The binder covered a surface of loops and strands, with a short stretch of helix, on a restriction endonuclease from Chitinophagaceae. This surface combined aromatic side chains, a glycine- and proline-containing loop and several charged groups. All structures and binding effects described here were predicted by computation, and none of the binders was made or assayed.

Target sequence: MIPLYELRIGNWIMNNNSGAYYQIKKGIDIDHHSNSFLPVPITPEVLGKYGFSFHDYFKVWQKNKTIPGTGPDMELDRDFWVLNFSHQRIGVELKSLHQLQNLYFLLKGKELEMTK

Starting binder, a 64-residue minibinder: SEERRRLRKLAIFLKFEDLARDIYYKVFDEEKKKNGEVNPKFMRKVRKPLRIILKIIWKILFGS

The predicted pose of the binder on its target:
Amino acid sequence: MIPLYELRIGNWIMNNNSGAYYQIKKGIDIDHHSNSFLPVPITPEVLGKYGFSFHDYFKVWQKNKTIPGTGPDMELDRDFWVLNFSHQRIGVELKSLHQLQNLYFLLKGKELEMTK
Amino acid sequence: SEERRRLRKLAIFLKFEDLARDIYYKVFDEEKKKNGEVNPKFMRKVRKPLRIILKIIWKILFGS
Repeated sequence: MIPLYELRIGNWIMNNNSGAYYQIKKGIDIDHHSNSFLPVPITPEVLGKYGFSFHDYFKVWQKNKTIPGTGPDMELDRDFWVLNFSHQRIGVELKSLHQLQNLYFLLKGKELEMTK
Repeated sequence: SEERRRLRKLAIFLKFEDLARDIYYKVFDEEKKKNGEVNPKFMRKVRKPLRIILKIIWKILFGS
């Protein structure tokens, strides 16, 4: 269900057999068990857990800025399309948490972490 | 490879996009702090030159 090239250590998936969310810890888990991996869908709840909040003025989801005086790390519209700073779609739709994790790492050079 | 070269150019462009976003939101935050509210027409005037600069950078990276 999830293409193997999309999976990395640290990605969150749902195990089809157990129904539980699982964070991939070892490359062997991908090699041996990926057929049972289902994507964790992106929802407002998931976004909130990872430091996104919905901005009332702009009507977009924003990943909370890490450094005061900087802009948000990433912006998404209500259908979870990635936006440029002008709030125009750049042709990337995020459907699942592992895709968000991978994109955030590509763009910001750090892993997306759950907020406390 | 050509794919990896294009991905590096995309990463460079997205870094400039991040800079533009930082500038835009710095102005937005300062305007809100100063006036208690943000004038949408003023913010469009801030966004426009940033968008033009990014189009030029895109052309340099990916254009002929």

In the starting model, helix 1 of the binder ran from target Leu107 and Lys108, past the Thr70–Pro72 loop, to Tyr57 and Phe58. Both binder helices met target Phe85. Each variant was built from, and compared with, the best design so far, termed the incumbent.

The I57V replacement left predicted binding about the same. Neither isoleucine nor the smaller valine made a steady contact with the target from this helix 2 position, and the starting design remained the incumbent.

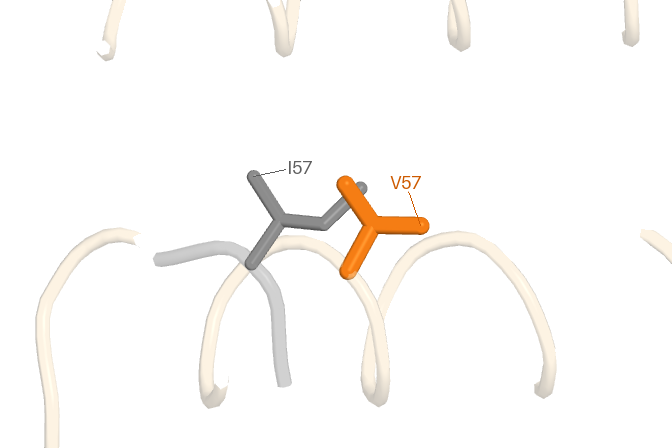
The I57V site, with no target residue near enough to draw; close-ups show the old side chain in gray, the new one in orange and target residues in blue. These views use one predicted model apiece and draw its polar contacts as dashes; some don't hold up in repeat predictions, and the text doesn't count them.

With E17G, in helix 1, predicted binding was essentially unchanged. Binder Glu17 had rested against target Asn84 and Phe85 and hydrogen-bonded to the Phe85 backbone, whereas glycine made no persistent contact. Those interactions thus appeared dispensable, although the replacement was not kept.

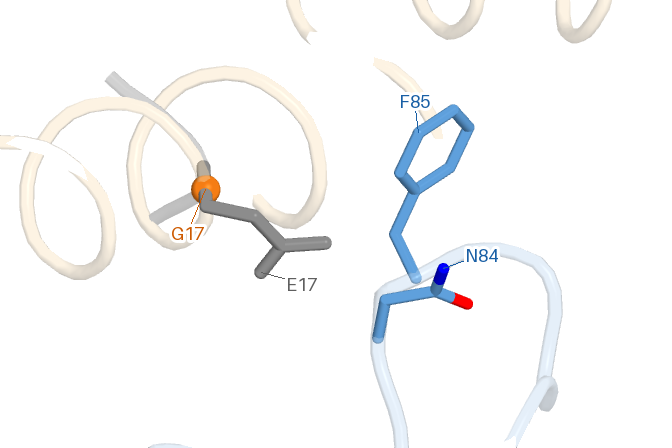
E17G beside target Asn84 and Phe85.

R47Y, in helix 2, made little difference to predicted binding. The arginine had lain against target Phe85 and Ser86, and tyrosine retained only the Phe85 contact. An aromatic ring could apparently cover that residue about as well as the long arginine side chain. The incumbent stood.

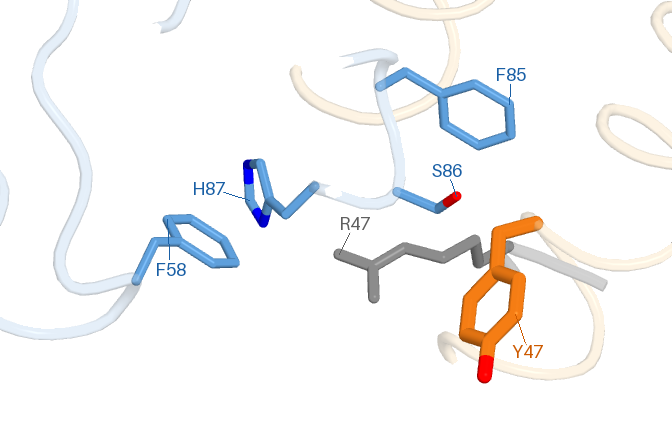
R47Y with target Phe58, Phe85, Ser86 and His87.

Predicted binding was weaker for the F28P variant. Binder Phe28, in helix 1, had nestled against target Tyr57 and Phe58, but with proline the binder could not be placed reliably. Proline removes the aromatic ring and lacks the backbone NH that a helix uses for hydrogen bonding, so either loss may have contributed. Phenylalanine was retained.

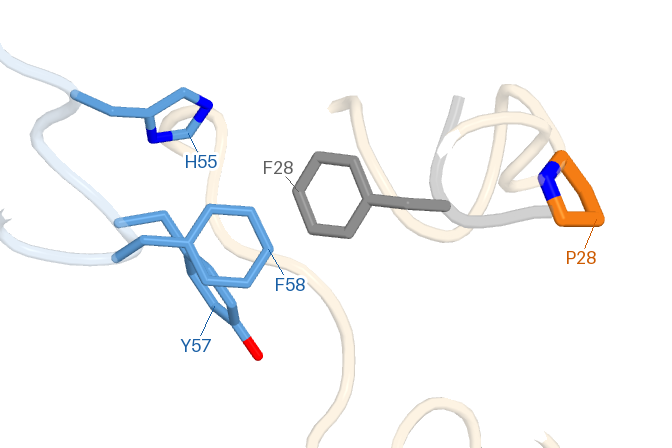
F28P, superimposed on the incumbent's pose, with target His55, Tyr57 and Phe58.

The helix 2 variant R51F was predicted to bind about as strongly as the incumbent. Binder Arg51 had only grazed target Phe85, Ser86 and Gln88. Phenylalanine settled against Ser86, while elsewhere binder Asp29 lost its salt bridge to target Lys65. The replacement was not carried forward.

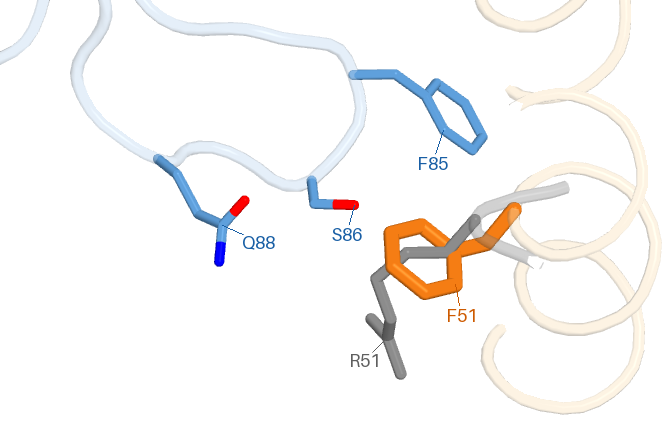
R51F near target Phe85, Ser86 and Gln88.

R21N had no appreciable effect on predicted binding and was not adopted. From helix 1, Arg21 had contacted target Pro72 and Phe85, formed a salt bridge with Glu75 and hydrogen-bonded to the Leu83 backbone. Asparagine stayed against Phe85 and bonded to the Pro72 backbone instead. Binder Arg47 gained a hydrogen bond to the target Phe85 backbone, and binder Tyr25 lost its bond to target His87. The new backbone interactions may have offset the losses.

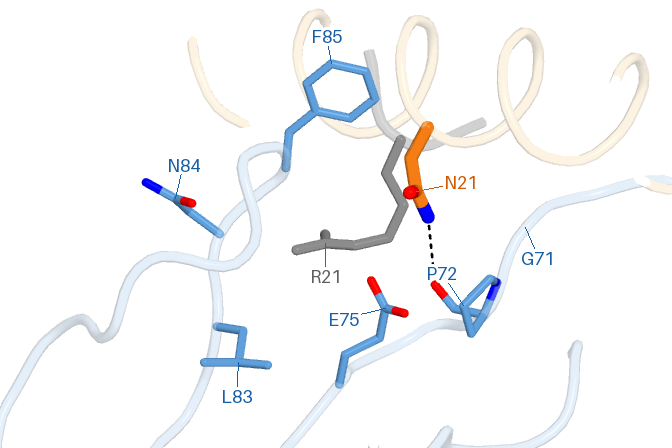
R21N among target Pro72, Glu75, Leu83 and Phe85.

The E17K replacement weakened predicted binding and was discarded. Glutamate had engaged target Asn84 and Phe85, but the lysine variant had no dependable bound arrangement. Because glycine had been tolerated here, the likelier cause was the introduction of a long, positively charged side chain rather than the loss of the glutamate's contacts.

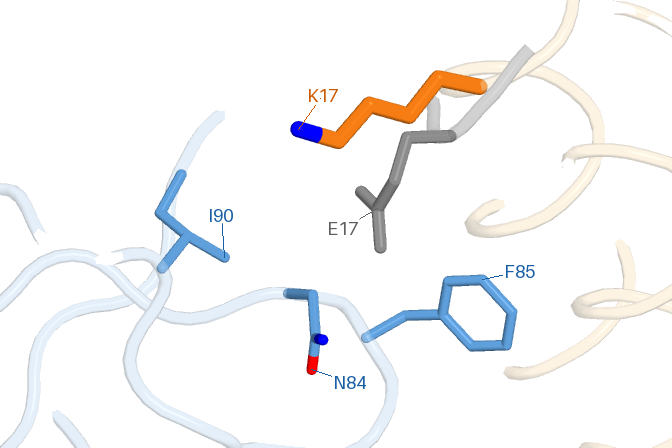
E17K with target Asn84, Phe85 and Ile90.

For F16Y, in helix 1, predicted binding was stronger. Neither ring touched the target consistently, so direct contacts did not explain the gain. Elsewhere, target Lys65 exchanged its salt-bridge partner from binder Asp29 to binder Asp22, which might reflect a small change in how the helix was seated. This variant became the incumbent.

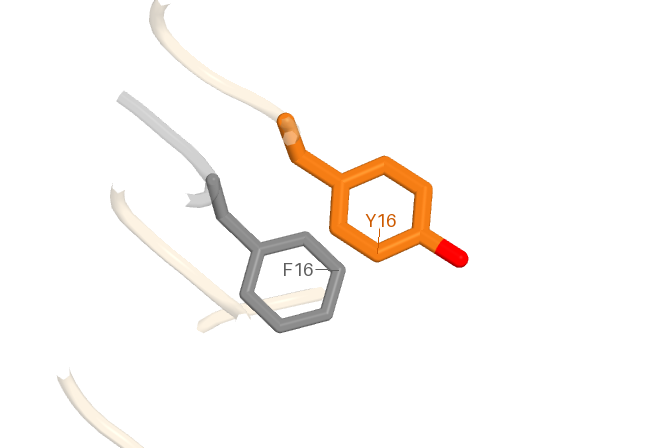
The F16Y site, with no target residue close enough to be shown.

Y25I gave weaker predicted binding and was set aside. Tyr25, in binder helix 1, had lain against target Phe58, Gln62, Gly71, Pro72 and Glu75, with hydrogen bonds to Gln62, Glu75 and His87. Isoleucine kept only the packing against Phe58, Gly71 and Pro72. Binder Asp22 also lost its salt bridge to target Lys65, and binder Arg51 its packing against target Ser86. A short, branched, nonpolar side chain seemed poorly suited to this partly polar site.

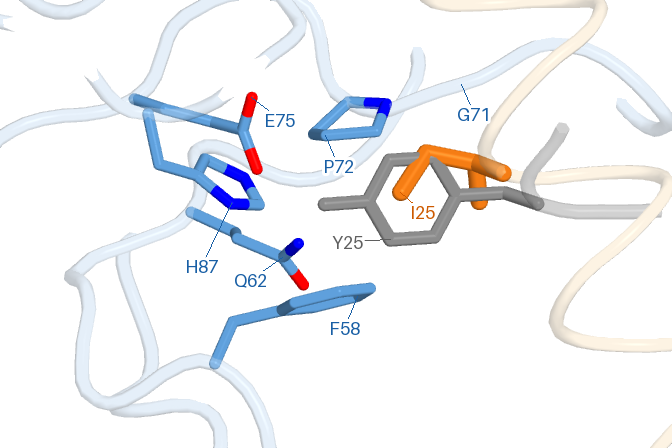
Y25I with target Phe58, Gln62, Gly71, Pro72, Glu75 and His87.

Y25R strengthened predicted binding and joined F16Y in the incumbent. Arginine gave up the tyrosine's hydrogen bonds and lay along target Thr70 and Gly71. Binder Arg21 gained packing against target Glu75, while binder Arg51 lost a hydrogen bond to target Ser86. The tyrosine's polar network was therefore not required. A long, helix-favoring side chain with a polar tip may have suited the loop, although the contacts alone did not account for the improvement.

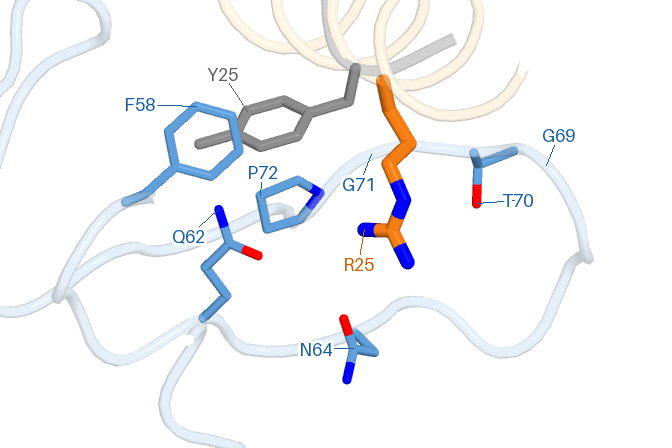
Y25R beside target Phe58, Gln62, Asn64 and the Gly69–Pro72 loop.

With F28Y, the binder was predicted to bind more weakly, and the incumbent was unchanged. Phenylalanine and tyrosine both met target His55, Tyr57 and Phe58, so the contacts offered no explanation. One possibility was that the added hydroxyl was costly to accommodate among these rings without a hydrogen-bond partner.

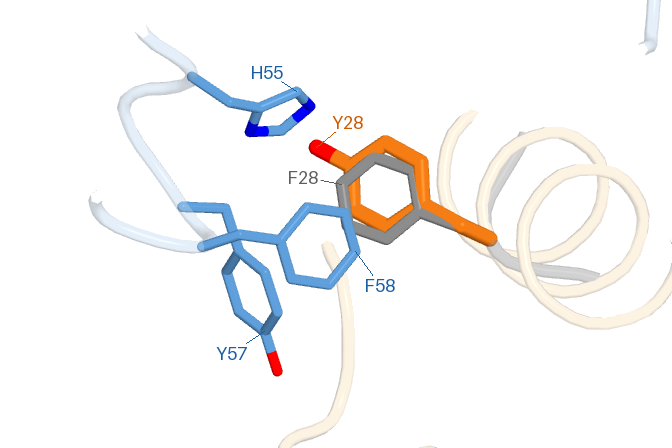
F28Y against target His55, Tyr57 and Phe58.

D22N made predicted binding far weaker and was rejected. Asp22, in binder helix 1, had formed a salt bridge with target Lys65, touched Thr70 and hydrogen-bonded to the Gly71 backbone. The variant's position on the target was uncertain. Since asparagine is nearly the same size as aspartate but neutral, the result suggested that the carboxylate helped anchor the binder to this loop.

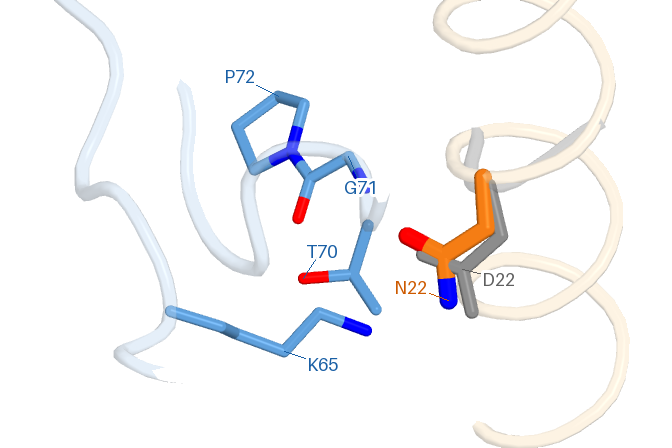
D22N, overlaid on the incumbent's pose, with target Lys65, Thr70, Gly71 and Pro72.

The L50V replacement, in helix 2, produced much weaker predicted binding. Valine still touched target Phe85, as leucine had, but packing was lost between binder Glu17 and target Asn84 and between binder Arg21 and target Glu75. Being shorter and less favorable in a helix, valine may have altered how the two helices closed around Phe85. Leucine stayed.

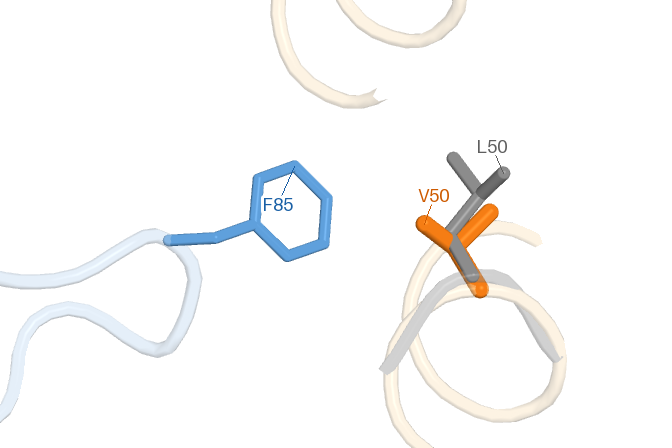
L50V next to target Phe85.

R51E yielded stronger predicted binding. In the incumbent, binder Arg51 had simply rested on target Ser86, whereas glutamate hydrogen-bonded to Ser86 and packed against Phe85. A carboxylate is a good acceptor for serine, and the neutral result with phenylalanine suggested that removing arginine was not sufficient by itself. The new incumbent carried F16Y, Y25R and R51E.

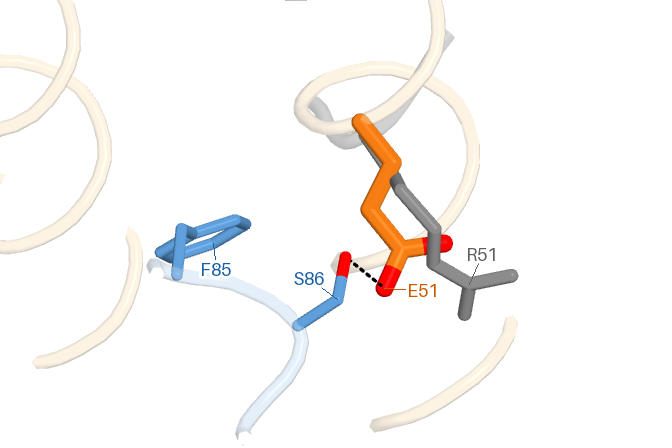
R51E with target Phe85 and Ser86.

When F28Y was introduced into this incumbent, predicted binding was far weaker. Both rings again contacted target His55, Tyr57 and Phe58, leaving the size of the loss unexplained. An unfavorable result in two backgrounds supported the inference that this patch preferred a ring without a hydroxyl, and binder Phe28 was kept.

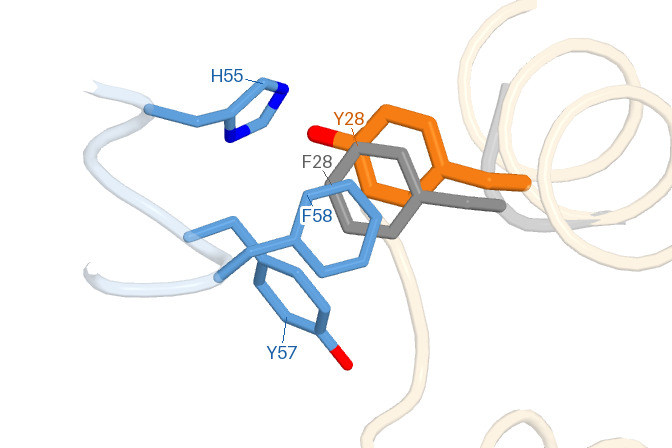
F28Y and the neighboring target residues His55, Tyr57 and Phe58.

Predicted binding held about level with K41E. This helix 2 position had no lasting contact with the target as either lysine or glutamate, which probably explained its tolerance of charge reversal. The replacement was not retained.

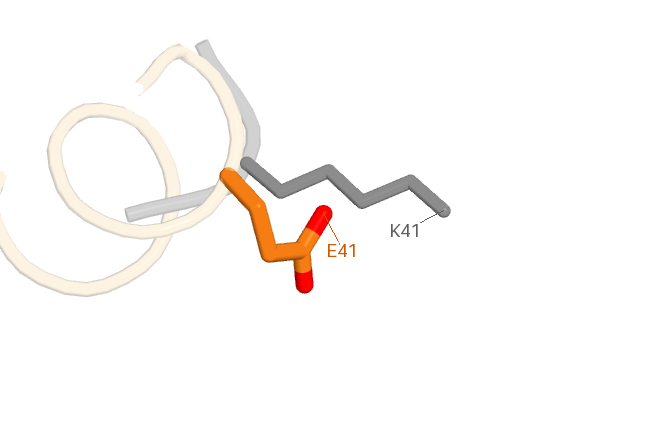
The K41E site, with no target residue within drawing distance.

The N39M variant was comparable to the incumbent in predicted binding and did not displace it. From the loop between the binder's helices, asparagine and methionine each only brushed target Tyr57, so the more hydrophobic side chain apparently found little extra surface to cover.

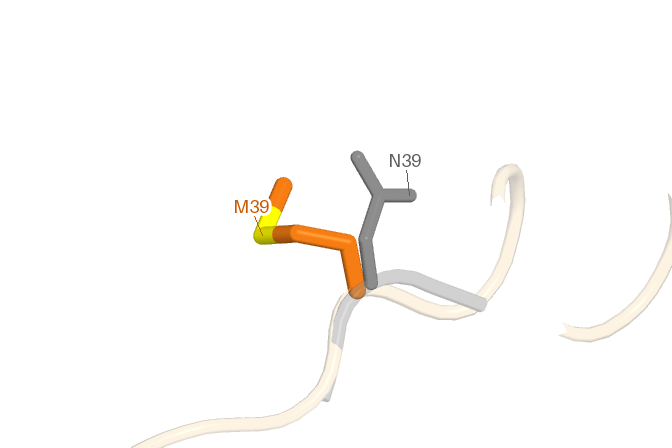
The N39M site, with no target residue near enough to appear.

R25T led to weaker predicted binding, and arginine was kept. Threonine still contacted target Thr70 and Gly71, but binder Leu14 and Arg21 lost their packing against target Leu107 and Glu75, respectively. Binder Asp29 regained its salt bridge to target Lys65, and binder Arg21 no longer lay near the like charge of target Lys108, yet these changes evidently did not compensate. As with isoleucine, a short, β-branched residue here may have shifted helix 1.

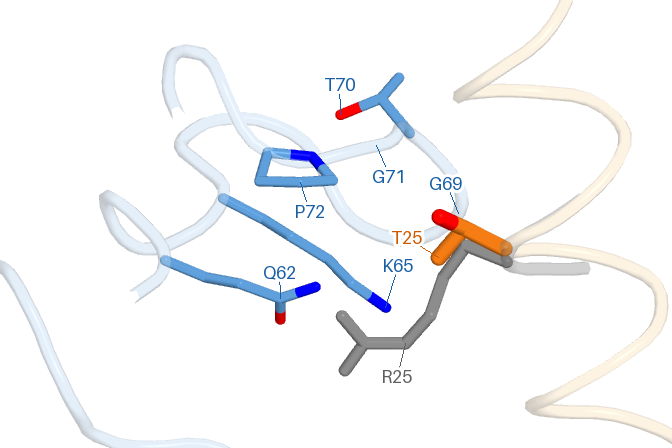
R25T with target Gln62, Lys65 and the Gly69–Pro72 loop.

For R21H, binding was predicted to be weaker, and the incumbent remained. Histidine lay against target Gly71, Pro72, Glu75 and Phe85, but lacked the arginine's salt bridge to Glu75 and its hydrogen bonds to the Asp73 and Leu83 backbones. Relief of the like-charge approach to target Lys108 did not make up for this. Asparagine, tolerated in an earlier background, had also lacked the salt bridge but had bonded to the target backbone, so backbone hydrogen bonding may have mattered more than charge.

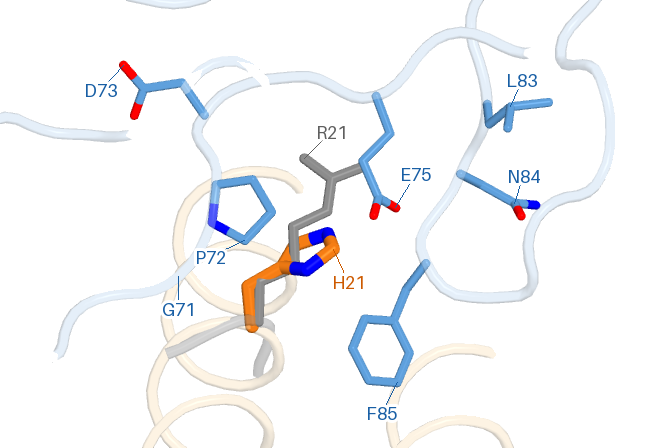
R21H among target Gly71, Pro72, Asp73, Glu75, Leu83 and Phe85.

The best design overall combined F16Y, Y25R and R51E. Its predicted binding was far stronger than that of the starting design, and its interface was modelled with confidence.

Final binder sequence: SEERRRLRKLAIFLKYEDLARDIYRKVFDEEKKKNGEVNPKFMRKVRKPLEIILKIIWKILFGS

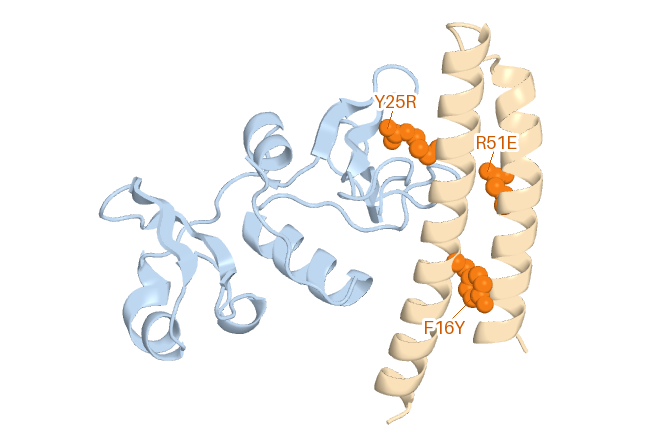
The final complex, with the target in pale blue, the binder in pale orange and the side chains that differ from the start as orange spheres.

Taken together, the predictions favored a binder that surrounded target Phe85, here with Glu17, Ala20, Arg21 and Tyr24 from helix 1 and Arg47, Leu50, Glu51 and Leu54 from helix 2. Within that group they favored leucine over valine at position 50, a glutamate able to bond to target Ser86 at position 51, and a side chain that could hydrogen-bond to the target backbone at position 21. Along the target's Lys65–Pro72 loop, the preferred binder residues were a negatively charged aspartate at 22 and a long arginine at 25, while target His55, Tyr57 and Phe58 were best matched by phenylalanine at 28. Tyrosine was favored at binder position 16 despite having no steady contact. Binder Leu14 and Asp18 met target Leu107 and Lys108 but, like binder Ala20, Tyr24 and Leu54, were never varied.

The replacements tried at binder positions 39, 41, 47 and 57 changed little. The predictions argued against lysine at 17, histidine at 21, a neutral amide at 22, short β-branched side chains at 25 or 50, and proline or tyrosine at 28.